The target was a Roadblock/LC7 family protein from Thiothrix, possibly a single domain of it: MINLEHVQHVTHQLRHSVPAIESMQLLTVDGLALHRNDTGHDEDKLSALSALLYSAAQRLADFMDEDSPKGMIICIGPSAYVIARMGDELVLGLQVPADLGHPQFLQSVCNFINQHDHTFSMIH

The starting nanobody, numbered sequentially along its chain, was: QVQLVESGGGLVQPGGSLRLSCAASGFTFSSYWMNWYRQVPGQGLEWVTSISPSGSARYADSVKGRFTVSRDNPKSTVSLQMNSLKPEDTGVYYCMAINLDQNFLQHWGQGTQVTVSS

All structures here came from modelling, and every effect on binding was predicted by scoring those interfaces, not measured.

We began with L100G in the nanobody's CDR3, and the modelled interaction got far weaker. The leucine had rested against target V18, F105 and the target's own L100, while its backbone hydrogen-bonded to target S108. With glycine, no reliable pose emerged. Presumably, removing the side chain emptied a hydrophobic contact and loosened the loop.

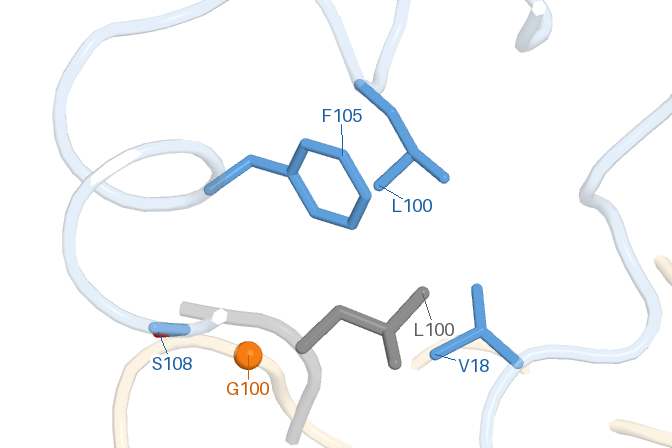
L100G is shown near target V18, L100, F105 and S108, with the old side chain gray, the new residue orange and the target's residues blue. These views use one predicted model apiece and draw its polar contacts as dashes; some don't hold up in repeat predictions, and the text doesn't count them.

Round two tried N103T, also in CDR3, which was inferior by the score. The asparagine had touched and hydrogen-bonded to target N111, and its backbone had bonded to target S108. The variant could not be placed with confidence, but a shorter, branched threonine might struggle to reach N111.

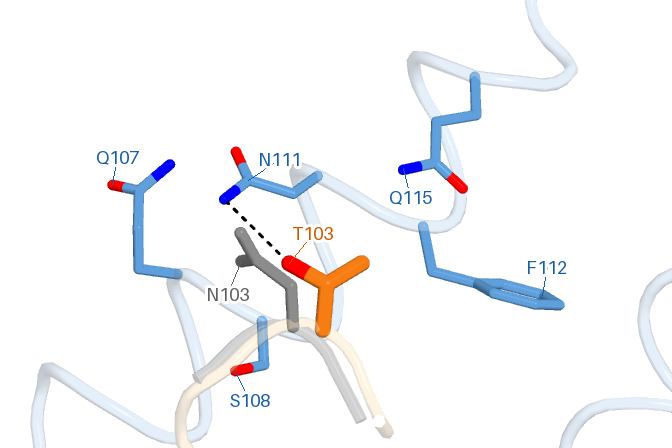
N103T is shown with target Q107, S108, N111 and F112.

Next came N35I in CDR1, expected to be a much weaker binder. The asparagine had only grazed target P19, and the variant's pose was uncertain, so the contacts did not explain the drop.

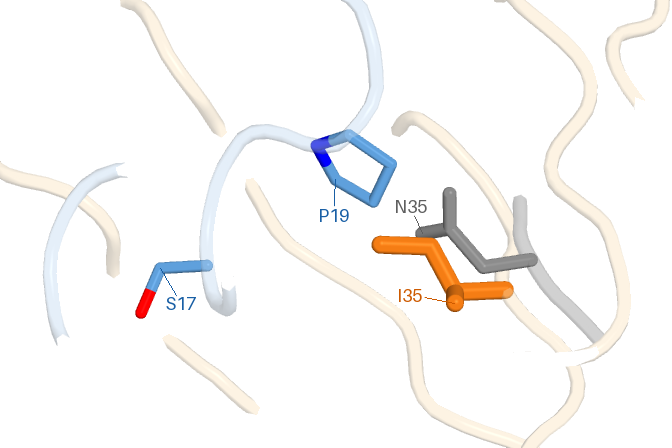
N35I appears beside target S17 and P19.

With F104Y in CDR3, the modelled interaction weakened sharply. The phenylalanine had nestled among target L14, V18, F105, S108, V109 and F112, a largely hydrophobic pocket. Tyrosine gave no dependable pose. It adds only a hydroxyl, which probably found too little room or no hydrogen-bond partner there.

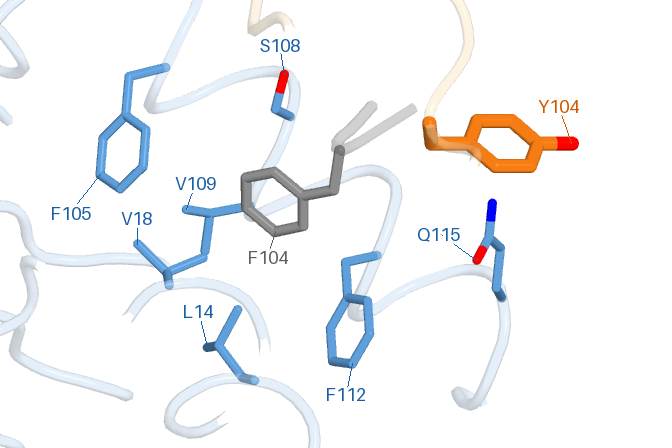
F104Y is laid onto the earlier design's pose, among target L14, V18, F105, V109 and F112.

Round five, I98L in CDR3, was far inferior by the score. Isoleucine had leaned on target S17, while the leucine variant had no trustworthy placement. These side chains are isomers, so the position of the branch may have mattered, either for packing or for the loop's shape.

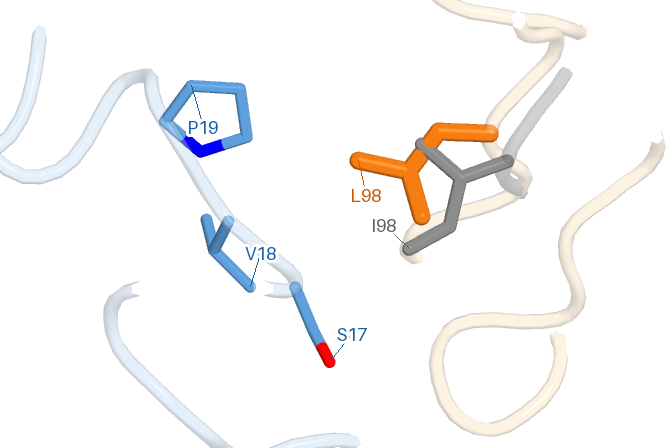
I98L is shown against target S17, V18 and P19.

We returned to the CDR3 leucine with L100E, and a much weaker binder was predicted. No convincing pose was found. Glutamate would have brought a charge to the greasy surface of target V18, L100 and F105, where shedding its water is likely to be costly.

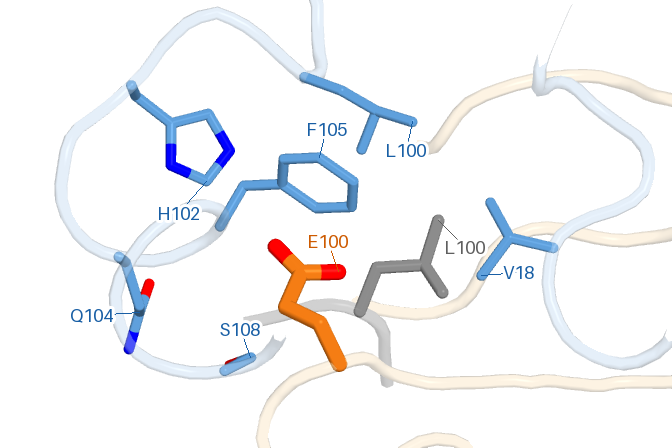
L100E is shown with target V18, L100, F105 and S108.

One position along, D101I left the score essentially level. Aspartate had hydrogen-bonded to target H102 and lain against H102 and Q104. Isoleucine gave up the bond, kept both neighbours and also reached target F105. The added packing seemingly offset the lost bond, and the starting design remained the running best.

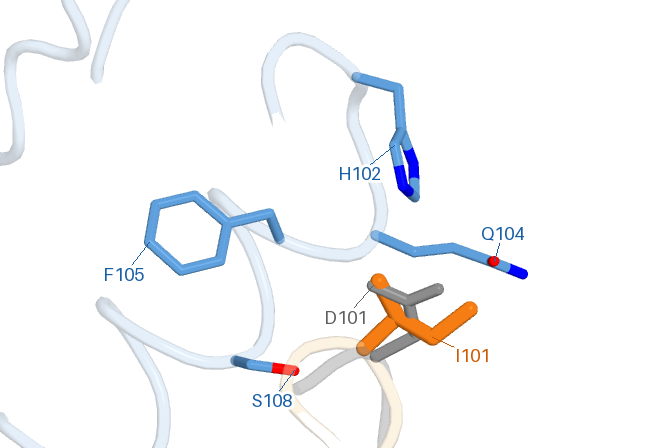
D101I sits beside target H102, Q104 and F105.

Round eight paired R58L in CDR2 with F104Y, and the modelled interaction got much weaker. The arginine had touched target A20 and hydrogen-bonded to the backbone of P19 and A20, which a leucine side chain cannot do. The pose was unresolved, though, and F104Y had already caused a large drop alone, so the effect of R58L stayed unknown.

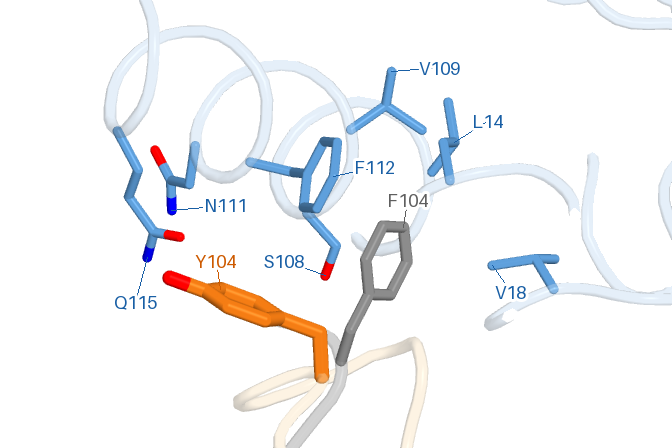
F104Y from this pair is laid onto the earlier design's pose, near target L14, V18, V109 and F112.

Then came L100P, expected to bind about as well as the running best. Proline retained the contacts with target L100 and F105 and the backbone bond to S108. It lost touch with target V18, and the backbone bond from nanobody Q102 to S108 also disappeared. A compact nonpolar ring apparently sufficed here, perhaps helped by its rigidity, but the change was not kept.

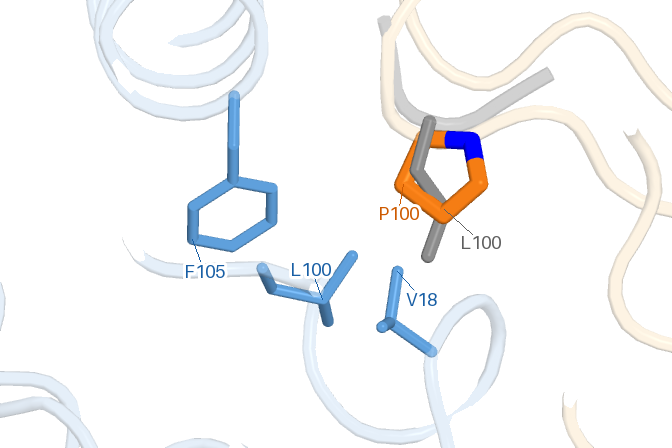
L100P is shown with target V18, L100 and F105.

Round ten combined W33M in CDR1 with Q102N in CDR3, and the pair was far inferior by the score. Tryptophan had covered target A20 and L100, and the glutamine's backbone had bonded to target S108. The variant had no reliable pose. Losing the broad aromatic ring was a plausible cause, but neither change was tested alone.

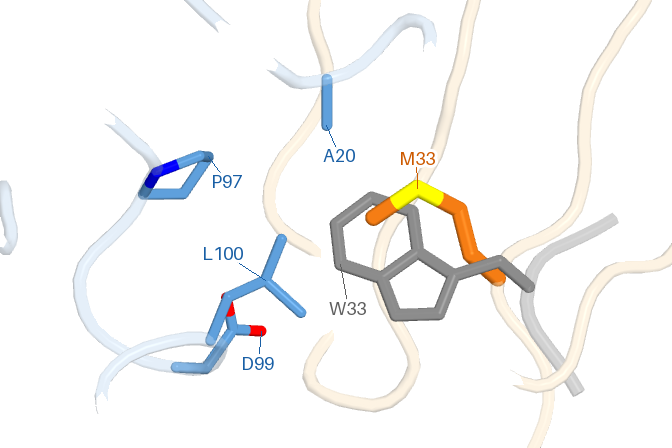
W33M appears near target A20, P97, D99 and L100.

When L100R and D101Q were made together, the modelled interaction became far weaker, and the placement was uncertain. Arginine would have put a long, charged side chain where leucine met target V18, L100 and F105, echoing the trouble with glutamate. Glutamine might also have altered the bond to target H102, so their shares could not be separated.

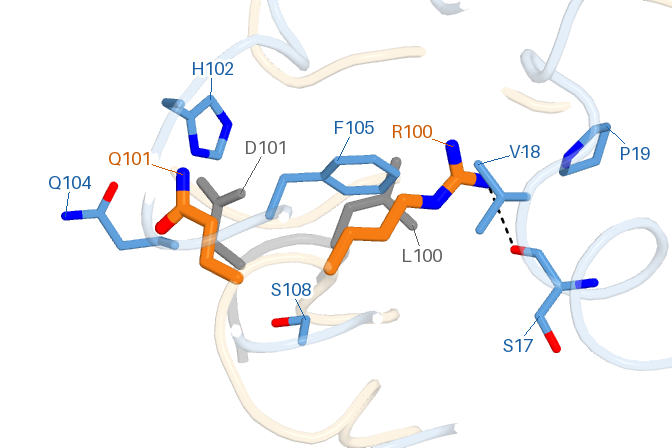
L100R and D101Q are shown with target V18, H102, Q104, F105 and S108.

Round twelve, N35D, was expected to be a weaker binder. Again there was no dependable pose, and the asparagine's faint contact with target P19 explained little. With both a hydrophobic and an acidic replacement faring worse, the neutral amide may have been supporting the nanobody's own structure.

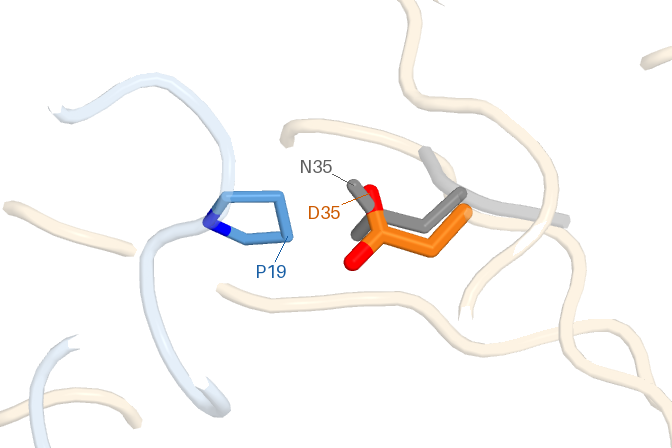
N35D is shown next to target P19.

We then tried D101F, and the modelled interaction got stronger. Aspartate's hydrogen bond to target H102 went, as did the backbone bond from nanobody Q102 to target S108. In exchange, the ring lay across target L100, H102, Q104 and F105. Isoleucine had not reached L100 and had only broken even, suggesting that the broader, flatter surface made the difference. This became the running best.

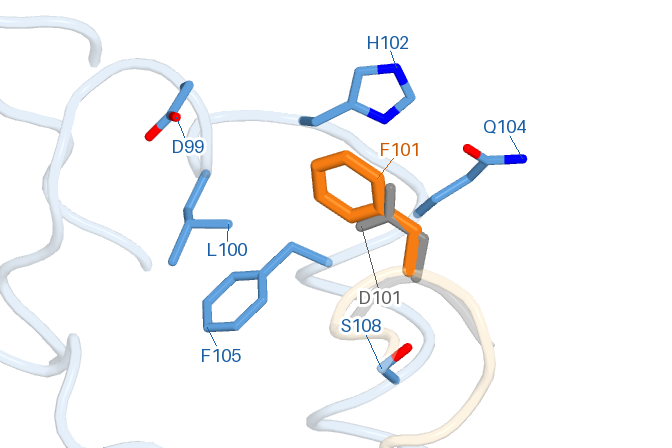
D101F is shown among target L100, H102, Q104 and F105.

On that background, S50T in CDR2 was superior by the score. Both serine and threonine merely brushed target P19. Elsewhere, nanobody R58 gained contact with target E22, while W33 lost contact with target A20. The extra methyl may have nudged its neighbours, though the local contacts offered no clear reason for the gain. S50T was carried forward alongside D101F.

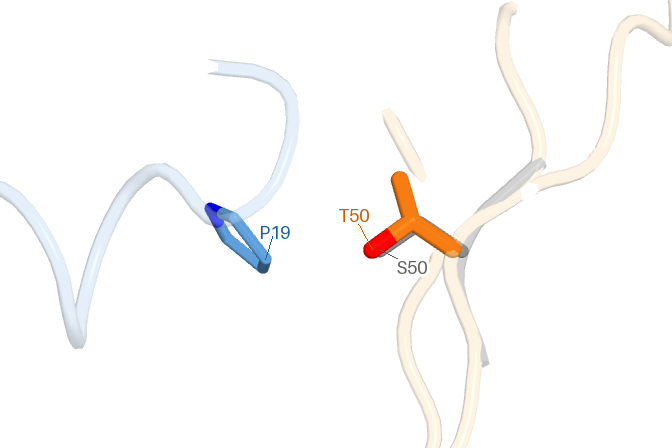
S50T is shown beside target P19.

Round fifteen added R58Q and, at the base of CDR3, M96Y, giving what was expected to be a stronger binder. In the running best, arginine had touched target A20 and formed a salt bridge with E22. Glutamine lost E22, but stayed against A20 and hydrogen-bonded to its backbone. Methionine had scarcely reached target S17, whereas tyrosine rested on it and bonded to its backbone. Both new side chains thus found backbone partners, although neither could be credited separately. Both joined the running best.

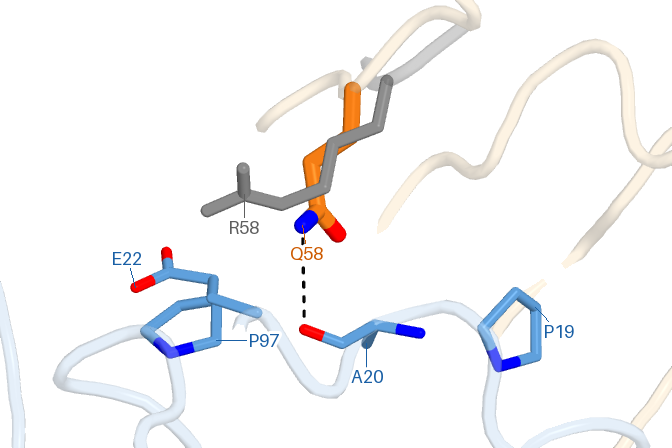
R58Q from this pair is shown with target P19, A20, E22 and P97.

From there, L100D made the modelled interaction much weaker, with no credible pose. Leucine had still been contacting target V18, L100 and F105. As with glutamate, a carboxylate probably suited that nonpolar surface poorly, and the change was dropped.

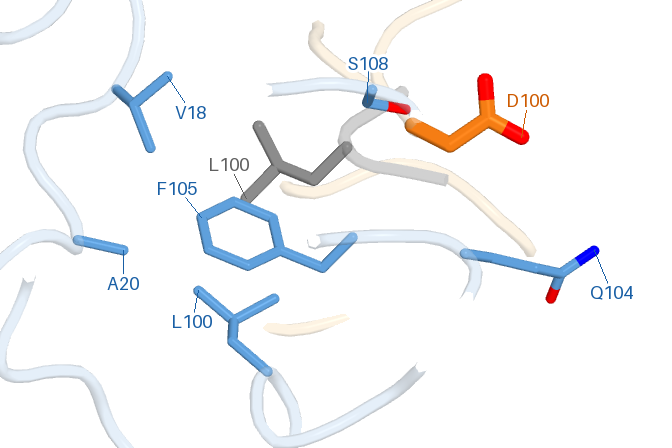
L100D is laid onto the earlier design's pose, near target V18, L100, F105 and S108.

Round seventeen, N35F with Y96T, was far inferior by the score and could not be placed reliably. Threonine was probably too short to keep tyrosine's packing and backbone bond at target S17. Phenylalanine, meanwhile, added bulk where asparagine had just skimmed target P19 and earlier replacements had fared badly. Either or both could have been responsible.

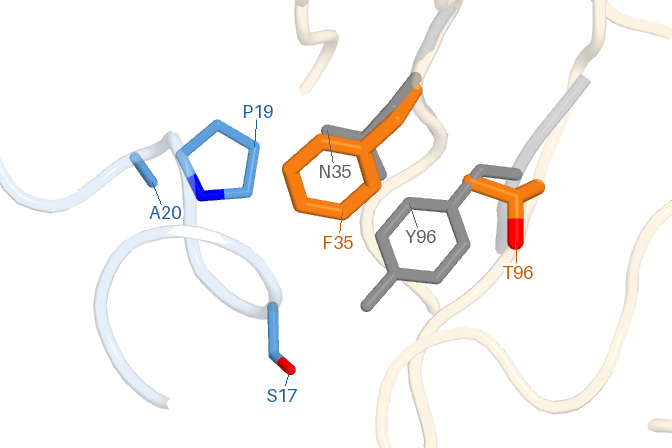
N35F and Y96T are laid onto the earlier design's pose, beside target S17, P19 and A20.

The best design overall was therefore the one from round fifteen, carrying S50T, R58Q, M96Y and D101F. It had a confidently modelled interface and was expected to be a far stronger binder than the start.

Its sequence was: QVQLVESGGGLVQPGGSLRLSCAASGFTFSSYWMNWYRQVPGQGLEWVTTISPSGSAQYADSVKGRFTVSRDNPKSTVSLQMNSLKPEDTGVYYCYAINLFQNFLQHWGQGTQVTVSS

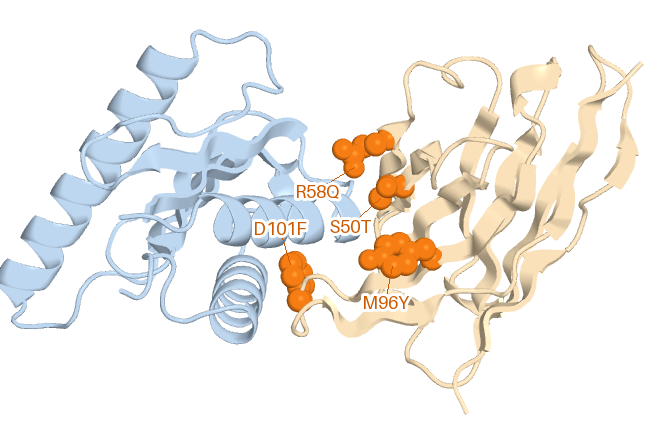
The whole final complex is shown with the target pale blue, the nanobody pale orange and the side chains that differ from the start as orange spheres.

So what did this target want from a binder? The predictions favored nonpolar CDR3 side chains on the surface around target V18 and F105. That meant phenylalanine at nanobody position 104 for the pocket, leucine at 100, with proline tolerated, and a broad aromatic ring at 101.

Around that core, the favored design relied on neutral hydrogen bonds. Nanobody N103 engaged target N111, and the backbones of nanobody L100 and N103 held target S108. Nanobody Y96, Q58 and the untested framework residue Y37 bonded to the target backbone at S17, A20 and H16, respectively. Nanobody I98, W33 and the likewise untested W47 supplied packing against target S17, L100 and P19. Threonine was preferred to serine at nanobody position 50, and asparagine was best left at 35, despite their faint contacts.

The predictions argued against glycine or a charge at nanobody position 100, and against threonine at 103. They also warned against swaps that looked harmless, since tyrosine at 104 and leucine at 98 each made the modelled interaction far weaker.